# Editing an antibody against a DUF982 protein

The target is a DUF982 domain-containing protein from Mesorhizobium: MTKKSFGRPVPILVGLGFPRHVENIWQAYDVLNEWPSRGPAHKAAFDACRAGLADEVDAETVRAAFEAFARKAGILAHDVAAEIPAGTNPTAVRDVG

The starting antibody Fv, with heavy (H:) and light (L:) chains each numbered sequentially: VH: QLQLQESGPGLVKPSETLTLTCTVSGGSISTRGQLWVWIRQPPGKGLEWIGHIDSSGSANYNPSLKSRVTVSVDTSKNQFSLKLNSVAATDTALYYCARISIGPRSGGEYIWGQGTLVTVSS VL: QSALTQPASVSGSPGQSITISCTGTSSDSELYGVVSWYQQHPGKAPELMIYKDSERPSGVSDRFSGSKSGNTASLTISGLQAEDEADYYCSSYLLDGHEVFGGGTKLTVL

Predicted structure:
């Protein structure tokens, strides 16, 4: 049975900032197939997905190519992440008007 | 064009179960890249996300409601539903069904239903 | 419970600028760090005004601007107009796709 799942998901932000966990070659392929811009990183990741689905490369090779695409596209969630810190009590914000 | 319509009772007695249904038209609930969402708004108060479900039945819920809430999908009827057990007066709210896209261009985009008011009263 | 805290109300006069804050709380341990802002007029569904902290959708006036610094996001409305009187919500997603809304701010134009 050929593994198509990634060892760890690739978390990306899509559209208006919705988080998606890309967990396997099929999900990565779906993202790339719908992606509006088709630069070199997109092509490399798309070709890697096709090779992975054809059992020519392993899933981790595909994951690396997809992660590189996501980083180049600026959508990799951990590169964009800023957690809102716990423990801050609200303070009233003065009206500036 | 995709449209969502809530249906269900406007009045529910305390401790009973609230069931709402959202009928999807102008598109298929089985379409990939979408989540089907319930959001409520108590009168004069803020929006509260209840949960969402994909077409395969995989759901996620607000932790504060998780013990009482179930969201389900019926692909044969092109519908999804909300079930909220053991309702109290604090569950009185305007209930919206909605669709959120998770696609590459439109992820995070909502299509909202009209909203249906549910009052919990003796 | 809201993990994003907003003031309950703000007010301003026509032509002025106002700012609405949105601050994370201790009950919120994982947000993606991007914030959206919604405007809601009475009897209507919320409308997206700002996404990804500072981006405006097509059709939204440039009088609306968003920013984020540290754990606080801000919506600023310049040149305040009567039709800006509405409720305003910030929101963010947790990594699991769970959406958190702020408690909402009622803007009054005097």
């Amino acid at each position: 049975m050929t593994k198509k799942s990634f060892g760890r998901p690739v978390p990306i932000l899509v559209g208006l900032g919705f988080p998606r966990h890309v967990e396997n070659i099929w999900q990565a392929y779906d993202v790339l197939n719908e992606w509006p811009s088709r630069g070199p990183a997109h092509k490399a990741a798309f070709d890697a997905c096709r090779a992975g689905l054809a059992d020519e490369v392993d899933a981790e090779t595909v994951r690396a190519a997809f992660e590189a695409f996501a980083r180049k596209a600026g959508i990799l969630a951990h590169d964009v992440a800023a957690e809102i810190p716990a423990g801050t009590n609200p303070t009233a914000v003065r009206d500036v008007g | 064009q995709l449209q969502l319509q809530e249906s269900g009772p406007g009045l529910v007695k305390p401790s009973e179960t609230l069931t709402l249904t959202c009928t999807v038209s102008g598109g298929s609930i089985s379409t990939r890249g979408q989540l089907w969402v319930w959001i409520r708004q108590p009168p004069g108060k803020g929006l509260e996300w209840i949960g969402h479900i994909d077409s395969s039945g995989s759901a996620n819920y607000n932790p504060s409601l998780k013990s009482r809430v179930t969201v389900s999908v019926d692909t044969s009827k092109n519908q999804f539903s909300l079930k909220l057990n053991s309702v109290a007066a604090t569950d009185t709210a305007l209930y919206y069904c909605a669709r959120i896209s998770i696609g590459p261009r439109s992820g995070g985009e909502y299509i909202w239903g009209q909203g249906t008011l549910v009052t919990v009263s003796s | 419970q809201s993990a994003l805290t907003q003031p309950a109300s703000v007010s301003g006069s026509p032509g002025q600028s106002i700012t609405i804050s949105c601050t994370g709380t201790s009950s919120d341990s994982e947000l993606y760090g991007v914030v959206s802002w919604y405007q809601q007029h009475p009897g209507k569904a919320p409308e997206l005004m700002i996404y990804k902290d500072s981006e405006r959708p097509s059709g939204v006036s440039d009088r609306f601007s968003g920013s984020k610094s540290g754990n606080t996001a801000s919506l600023t409305i310049s040149g305040l107009q009567a039709e800006d009187e509405a409720d305003y919500y910030c929101s963010s997603y947790l990594l699991d796709g769970h959406e958190v809304f702020g408690g909402g701010t009622k803007l009054t134009v005097l």

The structures and outcomes below are computed by a structural model, so they are plausible but unconfirmed by measurement.

## 1. What does H:P104H do in CDR-H3?

Prediction: The edit is predicted to impair binding. In the starting design, our first baseline, H:P104 rests against target E34 and W35 and shares a backbone hydrogen bond with target G15. With histidine, the antibody cannot be placed reliably. A polar ring may suit this patch less well than a compact, nonpolar side chain.

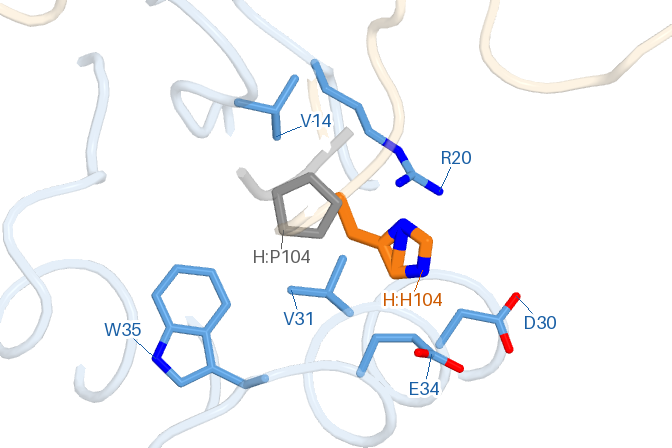
H:P104H, with the old side chain gray, the new one orange, and target residues including V31, E34 and W35 blue. The close-ups each come from a single predicted structure, whose polar contacts are dashed; the text counts only contacts that most of the models share.

## 2. How does L:V34Y affect binding?

Prediction: Predicted affinity falls sharply. This CDR-L1 valine only brushes target L13 and G17, yet the tyrosine design has no dependable binding arrangement. The much larger ring may be hard to accommodate beside the target's strands.

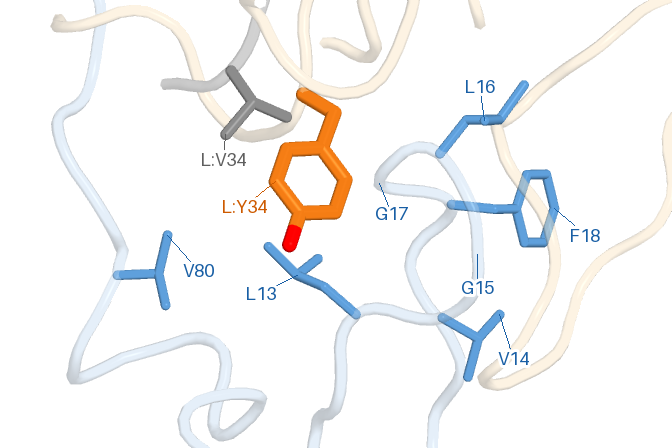
L:V34Y laid onto the baseline pose, near target L13, L16, G17 and V80.

## 3. What happens with H:S101D/H:G108R?

Prediction: The pair is predicted to impair binding severely. In the baseline, both CDR-H3 residues graze target F18, and H:G108 also grazes target L16. The edited antibody finds no convincing fit. Placing charges beside these hydrophobic side chains could be costly, though neither edit can be blamed individually.

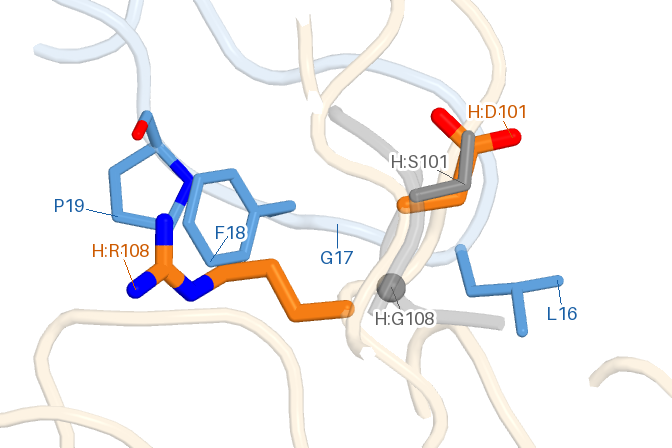
H:S101D/H:G108R laid onto the baseline pose, beside target L16, G17, F18 and P19.

## 4. How does a smaller side chain, L:V34S, fare?

Prediction: Predicted affinity falls steeply. Valine's light contacts with target L13 and G17 give way to an uncertain pose. Since small serine and large tyrosine both do badly, the position seems to favor valine's intermediate size and nonpolar surface.

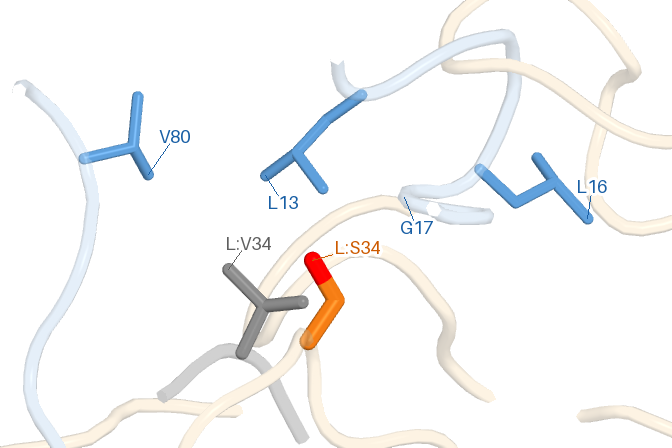
L:V34S laid onto the baseline pose, with target L13, L16, G17 and V80.

## 5. What does L:G33T change next door?

Prediction: Predicted affinity rises, and L:G33T joins the baseline. Glycine has no lasting target contact, whereas threonine sits against target L13, plausibly using its methyl group to cover nonpolar surface.

The antibody also shifts. H:I100 moves from target F18 to L16, H:R105 hydrogen-bonds to the backbone of target E34, and L:Y32 forms a backbone hydrogen bond with target A82. The backbone hydrogen bonds from H:I102 to target R20 and from H:P104 to target G15 disappear. The gain may reflect this whole rearrangement.

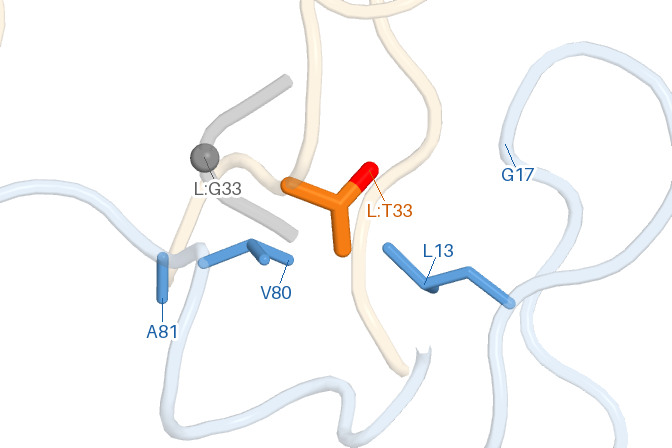
L:G33T with the old binder laid onto the new pose, near target L13, G17, V80 and A81.

## 6. What is the effect of H:I102P?

Prediction: This edit is predicted to impair binding greatly. The CDR-H3 isoleucine lies against target F18, and with proline no trustworthy pose emerges. Proline has less reach and restricts the backbone, so it may both remove packing and distort the loop.

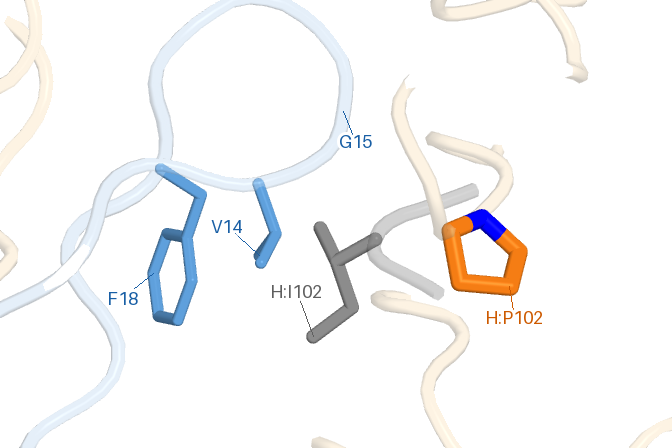
H:I102P laid onto the baseline pose, beside target V14, G15 and F18.

## 7. What do L:V34Y/L:E55K do together?

Prediction: Predicted affinity is about unchanged, and neither edit is kept. L:V34 now contacts target L13 and V80. In a shifted pose, tyrosine keeps both and adds target L16 and G17, but the wider contact brings no net benefit. In CDR-L2, neither L:E55 nor its lysine replacement steadily touches the target.

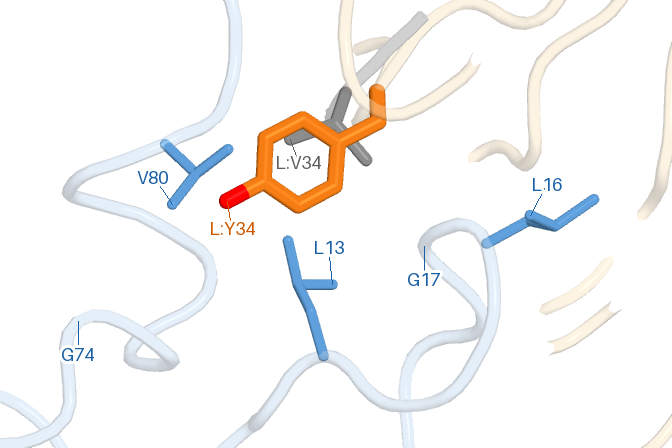
L:V34Y among target L13, L16, G17, G74 and V80.

## 8. How does L:Y93N play out in CDR-L3?

Prediction: Predicted affinity falls a long way. L:Y93 covers target G17, F18 and P19, while the asparagine design has no well-defined placement. A broad aromatic ring is a natural partner for phenylalanine and proline, and a short polar amide probably cannot replace it.

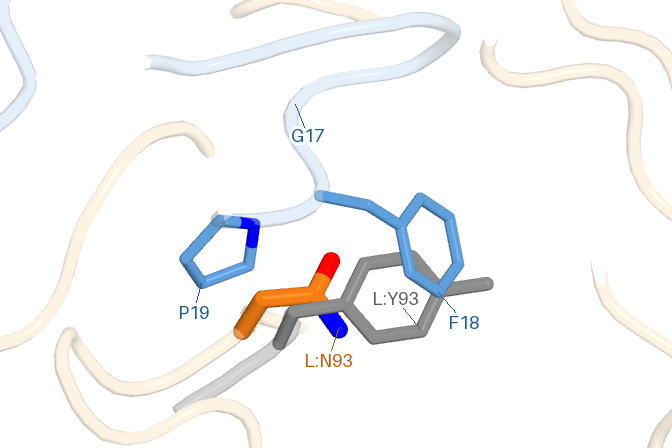
L:Y93N beside target G17, F18 and P19.

## 9. What does L:V34Y do alone on this baseline?

Prediction: It is predicted to impair binding. Tyrosine retains valine's contacts with target L13 and V80, reaches G17 and hydrogen-bonds to the backbone of target G74. However, the pose moves and L:Y32 loses its backbone hydrogen bond with target A82, a loss that may outweigh the additions. Comparison with design 7 suggests that L:E55K offsets the penalty, though no direct contact explains how.

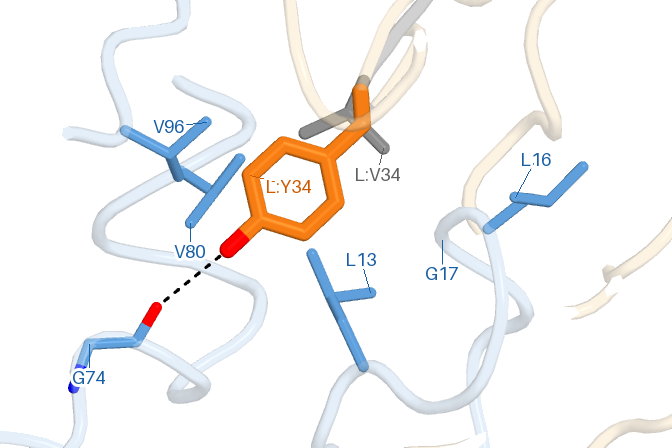
L:V34Y with target L13, G17, G74 and V80.

## 10. What happens when L:Y93I makes the position aliphatic?

Prediction: Predicted affinity falls heavily. Isoleucine keeps target G17 and F18 but trades P19 for L16. As the antibody repositions, H:I100 meets target F18, H:I102 meets V14 and H:Y110 meets L16, none of which compensates. Together with design 8, this suggests that L:Y93 matters for its flat ring, beyond simple hydrophobicity.

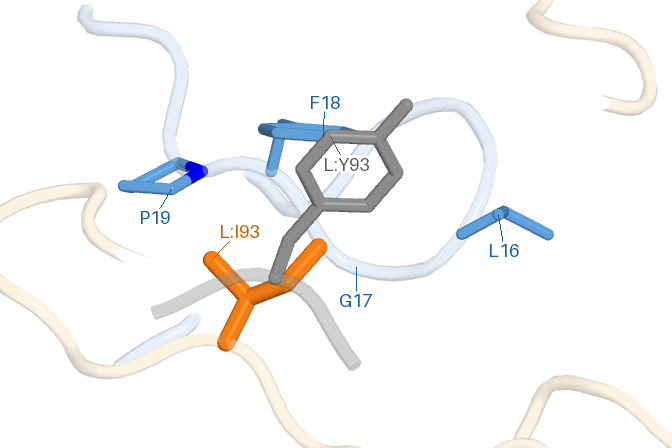
L:Y93I next to target L16, G17, F18 and P19.

## 11. How does H:S101R/H:P104V compare?

Prediction: The pair is predicted to improve binding, and both edits enter the baseline. H:V104 keeps proline's contacts with target E34 and W35 and adds the helix residue V31, a good nonpolar match. H:R101 merely skims target G15, as serine does. The contacts point toward valine as the reason, but the two edits are not tested separately.

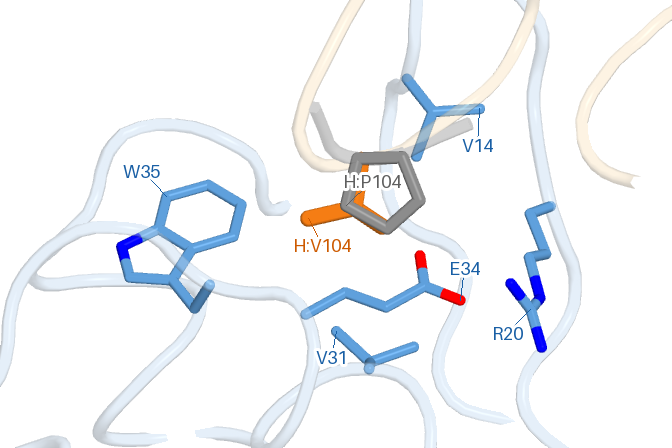
H:P104V beside target V31, E34 and W35.

## 12. What follows from H:V104F/L:Y32H?

Prediction: Predicted affinity falls. Phenylalanine still meets target E34 and W35 but exchanges V31 for P36, perhaps because it is too large to sit where valine does. L:Y32 has only a glancing contact with target A81 in this baseline, and so does histidine. Either edit could contribute to the decline.

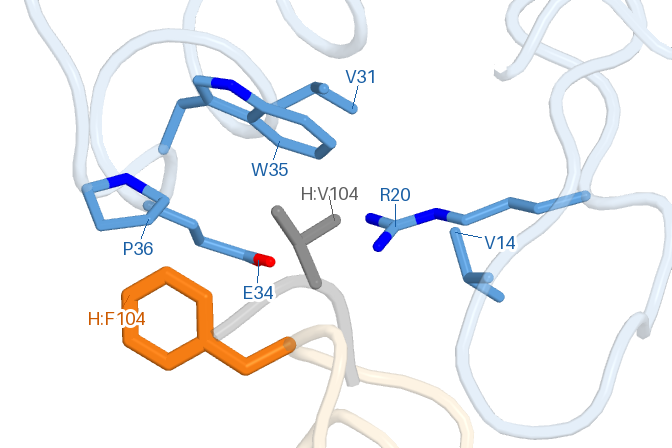
H:V104F with target V31, E34, W35 and P36.

## 13. What is the result of H:I102V/L:Y93I?

Prediction: These edits are predicted to impair binding badly. H:V102 preserves the contact with target F18 and makes a backbone hydrogen bond to target R20. L:I93 again swaps target P19 for L16, the pose changes, and L:L95 loses its backbone hydrogen bond to target H21. Design 10 makes L:Y93I the likelier cause, leaving the effect of H:I102V unresolved.

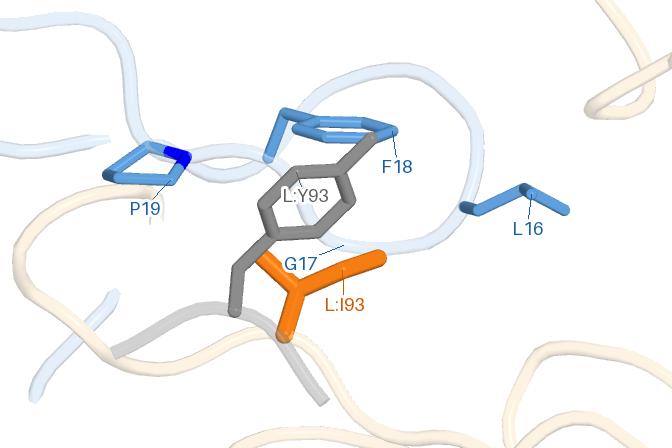
L:Y93I alongside target L16, G17, F18 and P19.

## 14. What comes of H:I100V/H:G108A?

Prediction: Predicted affinity holds roughly steady, so the baseline stays. Shortening H:I100 removes its faint contact with target L16, while alanine, like H:G108 before it, just reaches that leucine. H:Y110 also settles against target L16. These small changes may cancel, or each may matter little.

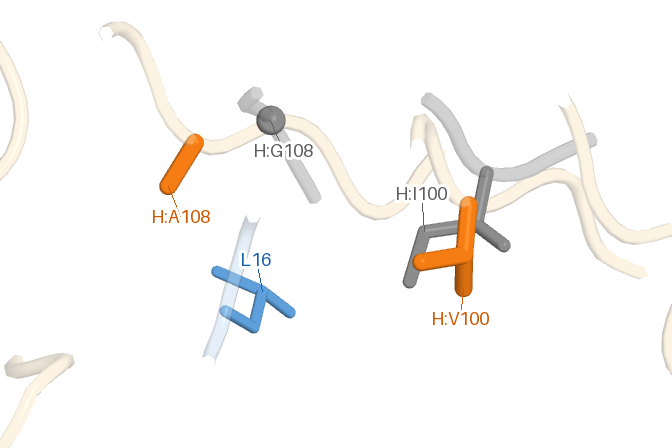
H:I100V/H:G108A around target L16.

## 15. What about H:G33Y/H:G108A?

Prediction: Predicted affinity rises, and both edits are carried forward. In CDR-H1, H:G33 has no stable target contact, but tyrosine lies against target R20, and aromatic rings often pair well with arginine. H:A108 still only grazes target L16. Elsewhere, H:R32 regains the starting design's salt bridge with target D30, H:I102 picks up target V14, and H:Y110 contacts target L16.

Because H:G108A also appears in the neutral design 14, tyrosine is the more likely contributor, although it is never tested alone.

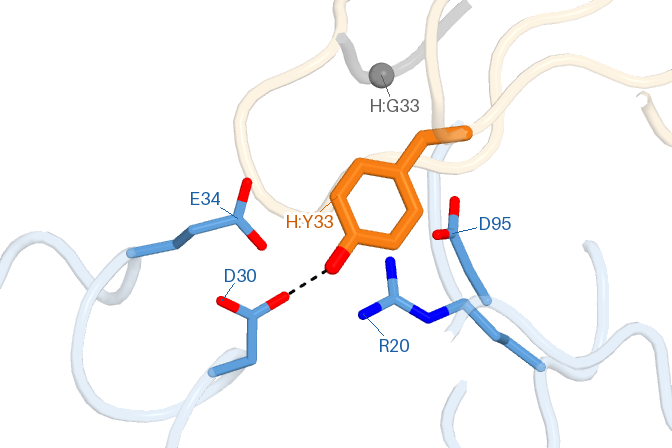
H:G33Y near target R20, D30 and E34.

## 16. How does H:Y110E/L:D96L affect the interface?

Prediction: There is little change in predicted affinity, and the pair is not adopted. Glutamate contacts target L16 as H:Y110 does, suggesting that a ring is optional there. Leucine lightly touches target H21, where L:D96 has no steady partner. The pose adjusts, bringing H:I102 against target R20 and L:K52 against target L16 without a net gain.

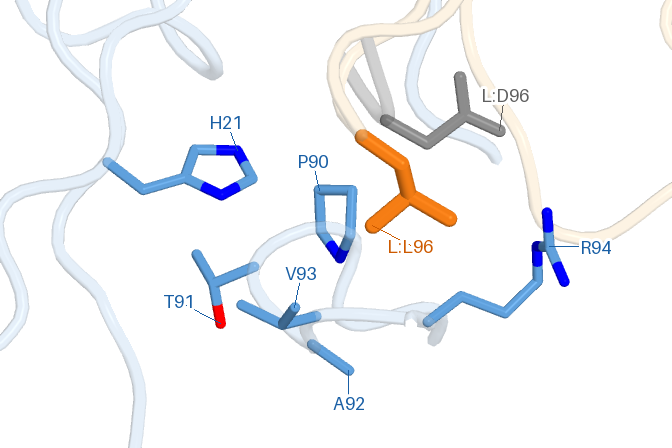
L:D96L with target H21 and the stretch from P90 to R94.

## 17. Where does H:G103S/L:L31R lead?

Prediction: Predicted affinity stays about level, leaving the baseline in place. Serine keeps glycine's marginal contacts with target V14, G15 and R20 and adds another with E34. Arginine gives up the packing of L:L31 against target A81. That contact may be dispensable, unless serine masks its loss.

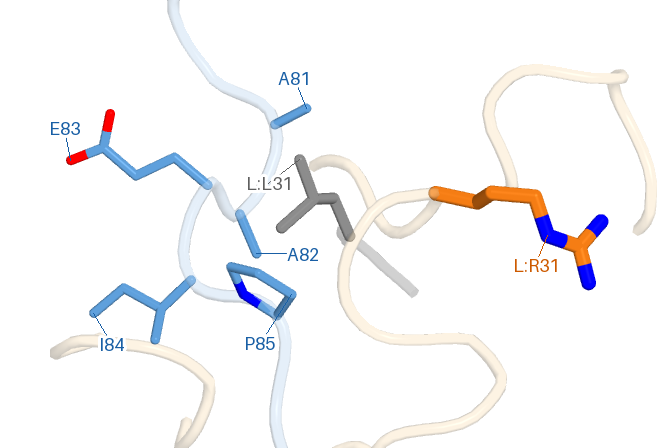
L:L31R beside the target stretch from A81 to P85.

## 18. What does H:R32Y do in CDR-H1?

Prediction: Binding is predicted to remain much the same, and arginine is retained. Tyrosine loses the salt bridge with target D30 and finds no steady partner, while L:N71 gains a contact with target P85. The bridge may be worth little, as is common when water competes for the charges.

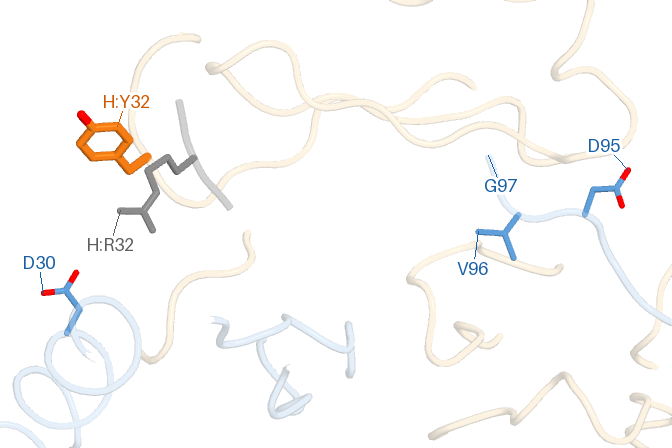
H:R32Y with target D30, D95, V96 and G97.

## What does this target want from a binder?

The best design is design 15, which carries H:G33Y/H:S101R/H:P104V/H:G108A/L:G33T. Its predicted affinity is far above that of the start, and its interface is modelled with moderate confidence.

Its sequence: VH: QLQLQESGPGLVKPSETLTLTCTVSGGSISTRYQLWVWIRQPPGKGLEWIGHIDSSGSANYNPSLKSRVTVSVDTSKNQFSLKLNSVAATDTALYYCARIRIGVRSGAEYIWGQGTLVTVSS VL: QSALTQPASVSGSPGQSITISCTGTSSDSELYTVVSWYQQHPGKAPELMIYKDSERPSGVSDRFSGSKSGNTASLTISGLQAEDEADYYCSSYLLDGHEVFGGGTKLTVL

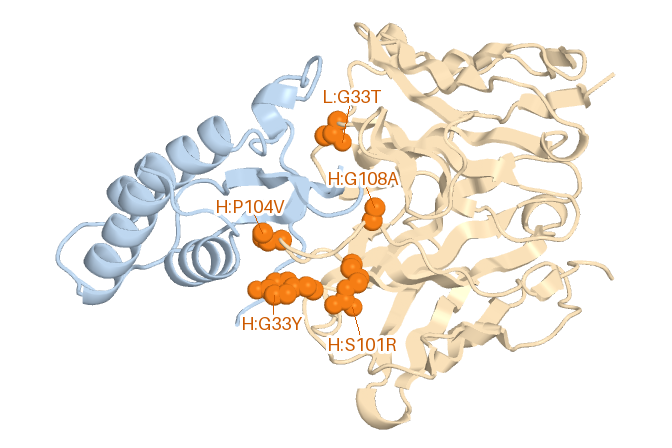
The final complex, with the target pale blue, the binder pale orange and side chains that differ from the start as orange spheres.

The predictions favor mostly nonpolar coverage of the target's strands and connecting loop from L13 to H21. The clearest preferences are an aromatic ring at L:Y93, over target F18 and P19, and a branched hydrophobic side chain at H:I102, against target V14 and F18. H:L35 and H:H52 also contact target F18, while H:I100, H:Y110, L:L48 and L:Y51 surround target L16.

Around this core, compact branched side chains are favored: L:T33 on target L13, L:V34 by target G17, and probably H:V104 against target V31, E34 and W35. An aromatic H:Y33 on target R20 also appears useful, though it and H:V104 each arrive with a second edit. The salt bridge from H:R32 to target D30 seems optional.

The predictions argue against replacing L:Y93 with asparagine or isoleucine, H:I102 with proline, or L:V34 with serine or tyrosine alone. They also disfavor the charged pair H:S101D/H:G108R and, more tentatively, bulky aromatic rings in place of H:V104.